# Substitutions in an antibody Fv against a YheU family protein

The target is a YheU family protein from Gammaproteobacteria (residues written without a prefix): MEVPAANLAPETLRAIIESYIVREGTDYGEADYSLDNKVDQVKRQLERGEVLLMWDEVLESCNLITKAQWQRYLAESKAE

The starting Fv (heavy chain H:, light chain L:, each numbered sequentially): VH: QITLKESGPTLVKPTQTLTLTCTFSGFSLSTIFAGVSWIRQPPGKALEWLASIDWEDDISYNPSLKSRLTVTKDTSKNQVVLTMTNMDPVDTATYYCARDTHMIFAYWGQGTLVTVSS VL: DIQMTQSPSSLSTSVGDRVTITCRASQDVVFMLAWYQQKPGKAPKLLIYDASKLFSGVASRFSGSGSGTDFTFTISSLQPEDVATYFCQQYLYSPTTFGQGTKLEIK

Modelled complex:
Amino acid sequence: MEVPAANLAPETLRAIIESYIVREGTDYGEADYSLDNKVDQVKRQLERGEVLLMWDEVLESCNLITKAQWQRYLAESKAE
Amino acid sequence: QITLKESGPTLVKPTQTLTLTCTFSGFSLSTIFAGVSWIRQPPGKALEWLASIDWEDDISYNPSLKSRLTVTKDTSKNQVVLTMTNMDPVDTATYYCARDTHMIFAYWGQGTLVTVSS
Amino acid sequence: DIQMTQSPSSLSTSVGDRVTITCRASQDVVFMLAWYQQKPGKAPKLLIYDASKLFSGVASRFSGSGSGTDFTFTISSLQPEDVATYFCQQYLYSPTTFGQGTKLEIK
């Protein structure tokens, strides 16, 4: 279930984005980019719909996926 | 509501192949973020992650054991199967399957003790 | 592989006491660390993830802190049902690895 980013406190959204950046490891991996710059890039991707904020039912919290991952998920669900 | 249960042999002879089945309910592997992992624990020792399969059909293996491990799934039966070849007495352990999100193991099966001996 | 070293190996203390267990990673794992409770003959139970986030349904006396290589798990007031082995897990680098555990007993 997609969650609007505006529903989250700014510090909560930032924590989710930081977890995503660290977990992905290579997402914006240029050596001269600060964490603040990487967070800003992900925020812009959220605004453009390139990354989506989704509910994780196991952790009862939000996580990020790419639009491509979401579109593949939807296609696979319909094929079933 | 989420449950997992390991099934398979509890006694295996050295060199044999172990096959364990994880049967789960309350979720499907097509659930976003869902993953299922196999983890073992030798008696009195630390947990060791073996392998995982996730909602994107990405499979990963512990590199130290990769040549011996195979994970497959049957989505229609809500099952994940672990195969481990060339069993040795040092592989004696309790084997768990667990539901994870990004390798955080929130729900575990009860585990099954597998003893490898002559 | 990332080595996870816990301290102490065992601990005996009284009901109501504050308990502190530490976990050290051999490399920087940022905040990708979880804490589990395991009772004899039972599967592990997730308590804390991402260093400090309390898992759903877990008592508030459990907490975690730290980042990088040094992490701390705290029970604010030990209860009789908290007798167990506690261990940490890093999940930044593959393979995910676990600490050897800290056995907690009541005097």

Every structure and outcome here is predicted, and none comes from measurement.

## The target's acidic loop and the helix around V22

Is binding to the target diminished in the H:R99E mutant?

Result: Yes, predicted binding is weaker than in the starting design, which is our initial reference. In CDR-H3, H:R99 forms a salt bridge with E57 and rests against V58. The mutant has no reliable pose, plausibly because glutamate brings a negative charge to an already acidic loop.

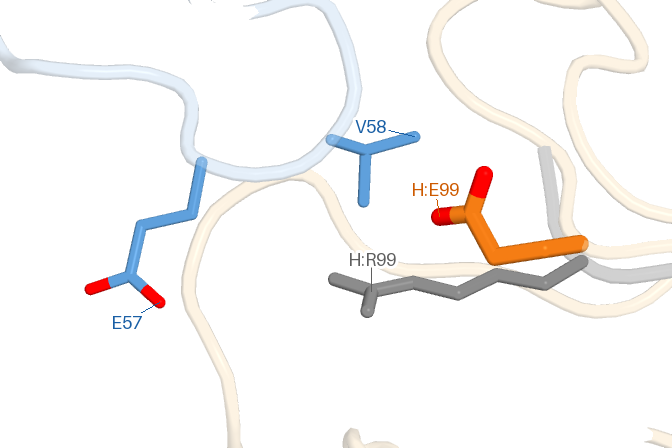
H:R99E is shown with the old side chain in gray, the new one in orange, and target residues E57 and V58 in blue. The close-ups each come from a single predicted structure, whose polar contacts are dashed; the text follows the consensus of the predictions, so the two can differ.

If L:M32W were adopted, would it be worth keeping for binding?

Result: No, predicted binding declines sharply. L:M32, in CDR-L1, lies against the helix at S19, V22 and R23. With tryptophan the binder cannot be placed with confidence, suggesting that a large, rigid ring does not fit where flexible methionine does.

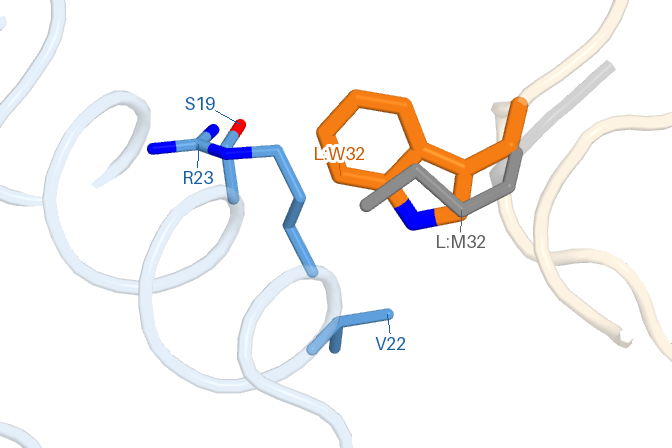
L:M32W beside target residues S19, V22 and R23.

Is L:V30T likely to strengthen binding?

Result: No, it is predicted to be about neutral, so the reference stays. In CDR-L1, the similarly sized but more polar threonine only grazes V22, which valine packs against. Elsewhere, H:T101 reaches V58 and L:D50 gains a hydrogen bond to S19, perhaps compensating.

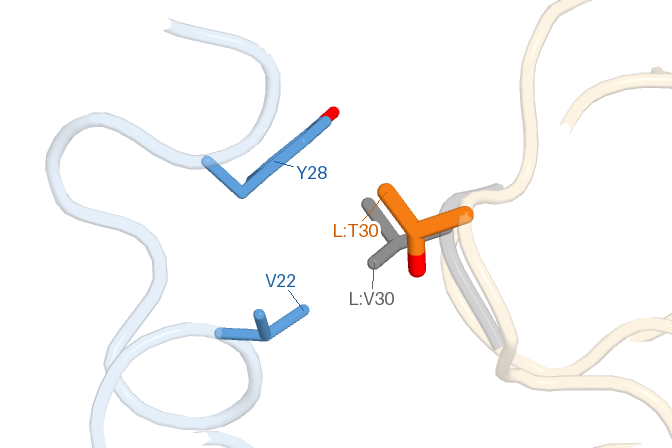
L:V30T with target residues V22 and Y28.

## The target's strands and neighboring loop

Does H:F33Y strengthen the binder's hold on the target?

Result: No, modelled binding gets much weaker. H:F33, in CDR-H1, sits across the strand residues M54, D56, N63, L64 and I65. Tyrosine adds only a hydroxyl, yet no dependable pose emerges. The site may lack room or a hydrogen-bonding partner for that group.

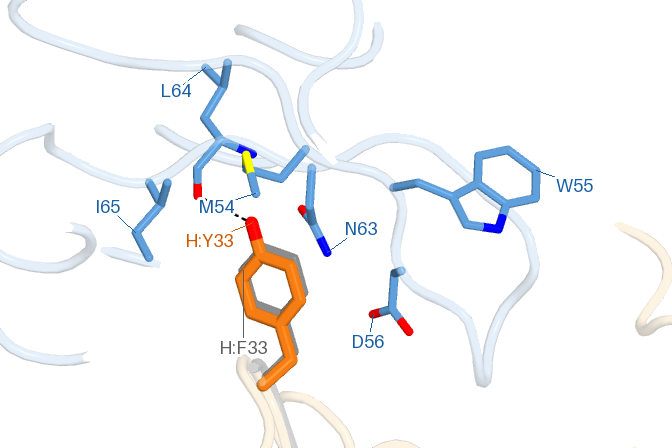
H:F33Y among target residues M54 to D56 and N63 to I65.

If we make H:I32D and L:S56Y together, do we lose affinity?

Result: Yes, predicted affinity falls steeply. H:I32, in CDR-H1, contacts the hydrophobic patch of M54, I65, W70 and Y73, while L:S56, in CDR-L2, hydrogen-bonds to E60. The mutant's placement is uncertain. Burying aspartate's charge could be costly, as could replacing a small hydrogen-bonding residue with a ring, but this pair cannot separate the two.

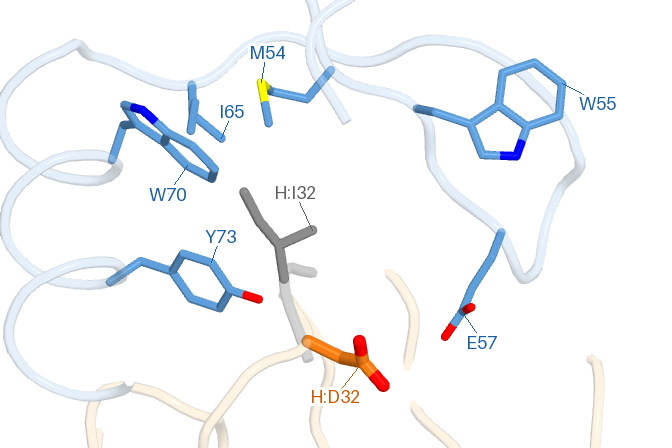
H:I32D, laid onto the earlier design's pose, near target residues M54, I65, W70 and Y73.

Is binding diminished in the H:A106V mutant?

Result: No, it is predicted to be enhanced, and this mutant becomes the reference. Alanine at this CDR-H3 position hardly reaches V58, whereas valine packs against it, probably filling a small hydrophobic gap. H:R99 also gains packing with E57, and L:D50 a hydrogen bond to S19.

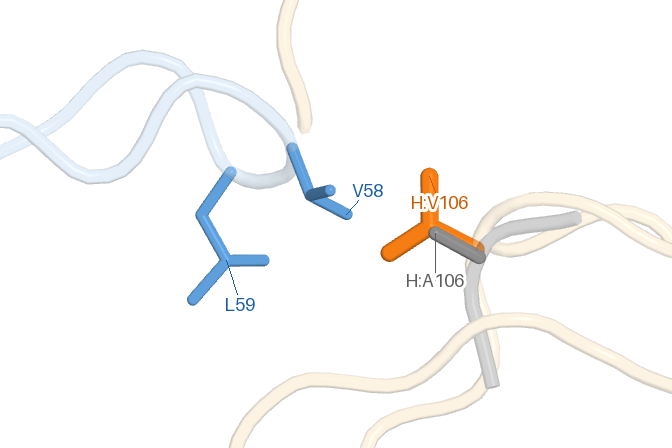
H:A106V next to target residues V58 and L59.

Would H:F33T be worth keeping for binding?

Result: No, computed binding declines greatly. In the reference, the ring spans M54 to D56 and N63 to I65. Threonine merely brushes D56 and I65, and H:R99 loses its packing with E57. The short, polar side chain seems unable to replace the ring's broad contact.

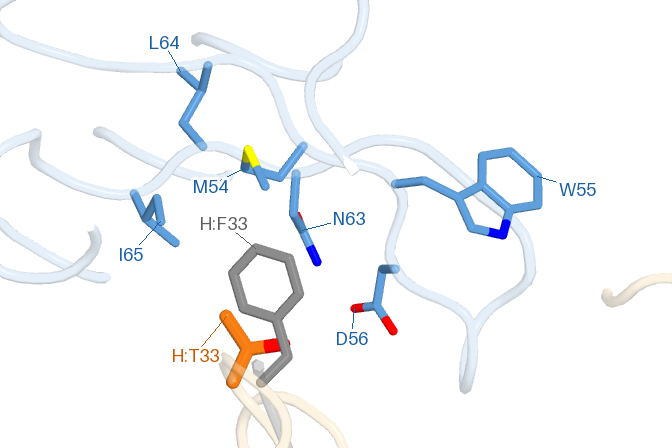
H:F33T facing target residues M54 to D56 and N63 to I65.

## The CDR1 loops and CDR-H3

Is L:F31M likely to strengthen binding?

Result: Yes, stronger binding is predicted, and L:F31M joins H:A106V in the reference. Phenylalanine at this CDR-L1 position touches E18, S19 and V22; methionine keeps E18 and V22. The H:I32 contact with Y73 and the H:E56 hydrogen bond to Q69 also disappear. A flexible chain may suit this helix better, but the contacts do not explain the gain.

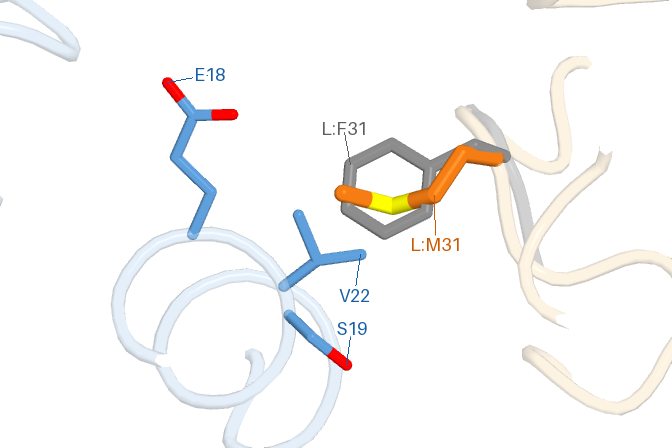
L:F31M alongside target residues E18, S19 and V22.

Do H:F33L and H:T101L together strengthen the binder's hold?

Result: No, predicted binding gets far weaker. In the reference, H:F33 covers the strands, while H:T101, in CDR-H3, hydrogen-bonds to D56 and touches D56 and V58. The mutant yields no trustworthy pose. Leucine offers neither a flat ring nor a hydroxyl, and either loss could matter.

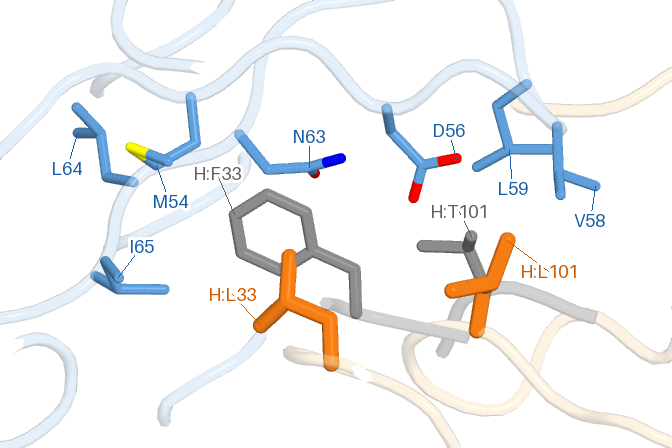
H:F33L and H:T101L with target residues including M54, D56, V58 and I65.

If we make H:I32L and H:R99I, do we lose affinity?

Result: No, we gain predicted affinity, and both substitutions enter the reference. H:L32 keeps M54 and W70 and trades I65 for Y73. H:I99 gives up the salt bridge to E57 but still meets V58, so that bridge is dispensable in this combination. Both side chains offer nonpolar surface to nonpolar partners, though neither can be credited alone.

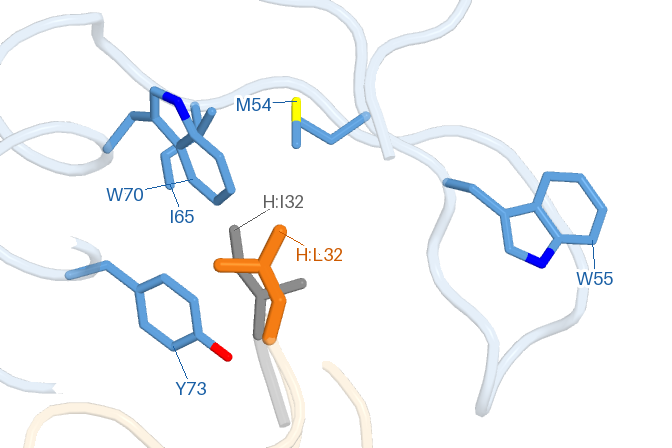
H:I32L near target residues M54, I65, W70 and Y73.

Is binding diminished in the mutant carrying H:F33G and H:H102F?

Result: Yes, modelled binding is greatly diminished. Glycine makes no lasting contact with the strands. In CDR-H3, H:F102 still touches R23 and reaches N63, but lacks histidine's hydrogen bond to R23. The binder shifts: H:T101 meets V58 and L59, H:Y107 hydrogen-bonds to E60, and the backbone hydrogen bond between H:S30 and Y73 is lost. The new contacts apparently fail to offset the losses.

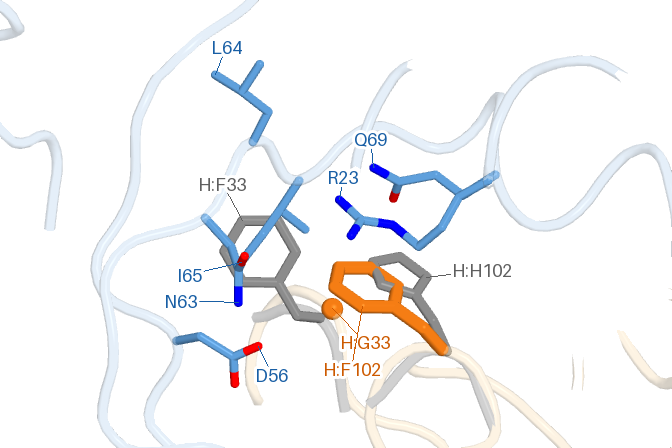
H:F33G and H:H102F, with the old binder laid onto the new pose, near target residues R23, D56, N63 and I65.

## Around D56, V58 and L59

If H:V106L and L:S56Y were adopted, would they be worth keeping?

Result: No, expected binding drops sharply. In the reference, H:V106 sits against V58 and L:S56 hydrogen-bonds to E60; the mutant has no convincing placement. Leucine may overfill the space that valine occupies. L:S56Y has now appeared in two poor pairs, which makes it suspect without isolating its effect.

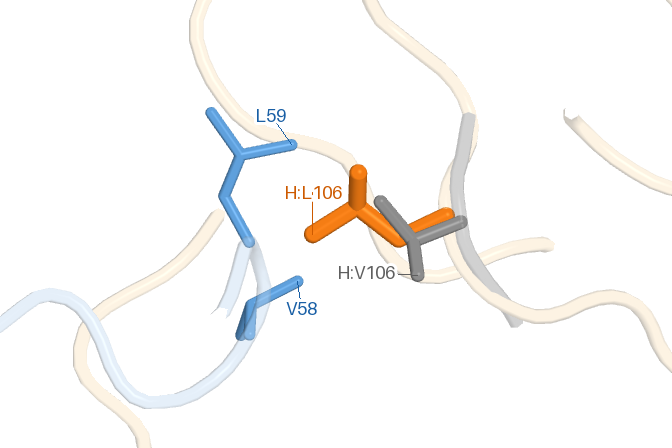
H:V106L, laid onto the earlier design's pose, beside target residues V58 and L59.

Is H:I104T likely to strengthen binding?

Result: No, it is predicted to weaken binding severely. H:I104, in CDR-H3, makes a hydrophobic contact with L59, and with threonine the pose becomes uncertain. A smaller, more polar side chain probably covers that leucine poorly.

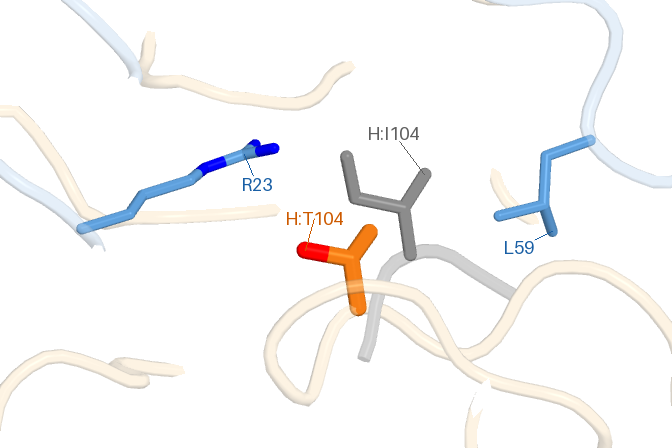
H:I104T with target residues R23 and L59.

Does H:F33G on its own strengthen the binder's hold?

Result: No, computed binding gets weaker. The ring's contacts vanish, along with the H:S30 backbone hydrogen bond to Y73 and the H:L32 contact with M54. H:T101 gains V58 and L59, and H:V106 gains L59, which may soften the loss. The decline is milder than with H:H102F included, suggesting that replacing the histidine adds harm in that pair.

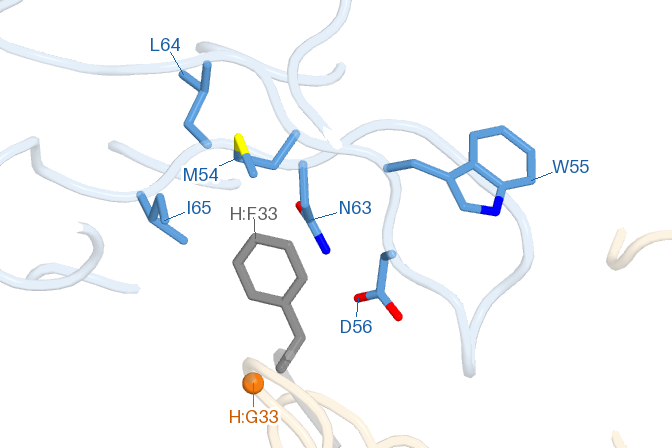
H:F33G opposite target residues M54 to D56 and N63 to I65.

## CDR-H3 and CDR-H1 beside E57 and V58

If we make H:Y107L, do we lose affinity?

Result: Yes, predicted affinity falls a long way. H:Y107, at the end of CDR-H3, leans on V58. The leucine mutant cannot be positioned reliably, so hydrophobic character alone appears insufficient here.

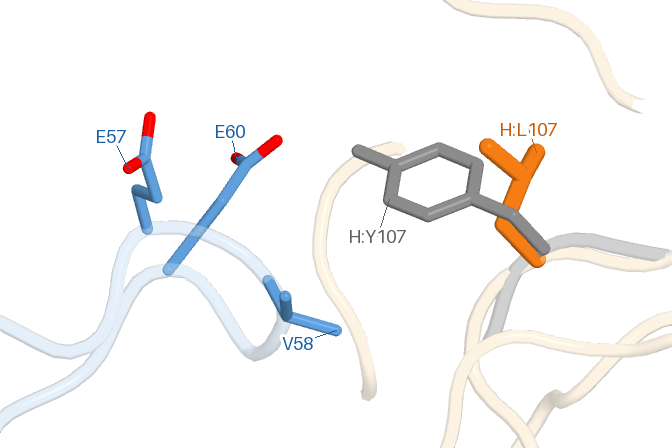
H:Y107L, laid onto the earlier design's pose, near target residues E57, V58 and E60.

Is binding diminished in the H:Y107F mutant?

Result: Yes, a large loss is predicted. Phenylalanine retains a ring that could meet V58, yet the pose is again doubtful. This points to the hydroxyl, although H:Y107 shows no hydrogen bond to the target in the reference, so the contacts leave the loss unexplained.

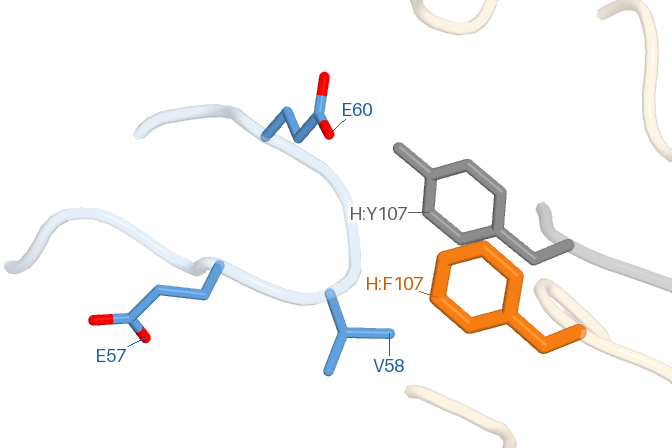
H:Y107F beside target residues E57, V58 and E60.

Would H:Y107M be worth adopting for binding?

Result: No, modelled binding declines steeply. Methionine might be expected to mould itself to V58, but no credible pose results. Flexibility seems no substitute for tyrosine's combination of ring and hydroxyl.

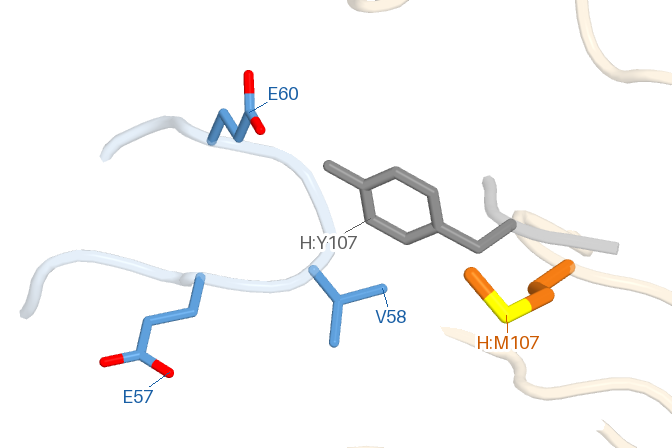
H:Y107M with target residues E57, V58 and E60.

Is H:T31R likely to strengthen binding?

Result: No, predicted binding stays about the same, and the reference is kept. H:T31, in CDR-H1, touches E57; arginine preserves that contact and adds a salt bridge. The cost of shedding water and restraining a long side chain may cancel the attraction.

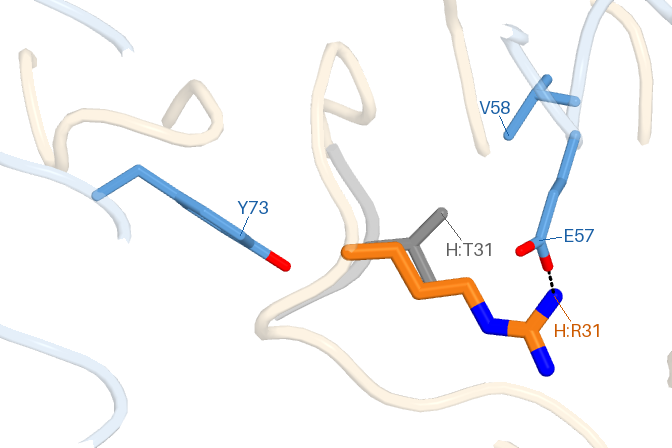
H:T31R near target residues E57, V58 and Y73.

## The whole interface

The best design carries H:I32L, H:R99I, H:A106V and L:F31M, and is predicted to bind far better than the starting Fv.

Its sequence: VH: QITLKESGPTLVKPTQTLTLTCTFSGFSLSTLFAGVSWIRQPPGKALEWLASIDWEDDISYNPSLKSRLTVTKDTSKNQVVLTMTNMDPVDTATYYCAIDTHMIFVYWGQGTLVTVSS VL: DIQMTQSPSSLSTSVGDRVTITCRASQDVVMMLAWYQQKPGKAPKLLIYDASKLFSGVASRFSGSGSGTDFTFTISSLQPEDVATYFCQQYLYSPTTFGQGTKLEIK

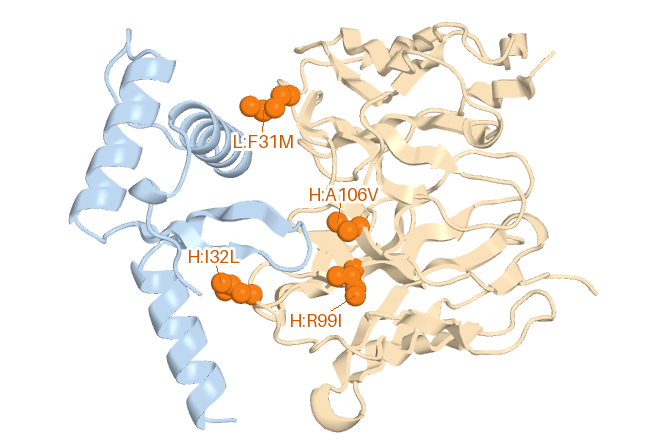
The whole final complex, with the target in pale blue, the binder in pale orange and the side chains that differ from the start as orange spheres.

What does this target want from a binder?

The predictions favor closely fitted hydrophobic side chains. On the strands, they favor phenylalanine at H:33, where tyrosine, threonine and glycine each do worse. Next door, leucine at H:32 suits the patch of M54, W70 and Y73, although its benefit is seen only together with isoleucine at H:99.

Around V58 and L59, the favored set is isoleucine at H:99 and H:104, valine at H:106 and specifically tyrosine at H:107. Along the helix bearing V22, it is methionine at both L:31 and L:32, while L:30 accepts valine or threonine. Modelled hydrogen bonds link H:T101 to D56, H:H102 to R23, L:D50 to S19 and L:S56 to E60, though none is tested in isolation.

The predictions argue against a negative charge at H:99, a bulky ring at L:32 and a small polar residue at H:104. Aspartate at H:32 and tyrosine at L:56 are doubtful too, on the evidence of paired substitutions. An extra salt bridge to E57 brings no clear predicted gain, so the fit of nonpolar side chains appears to deserve attention first.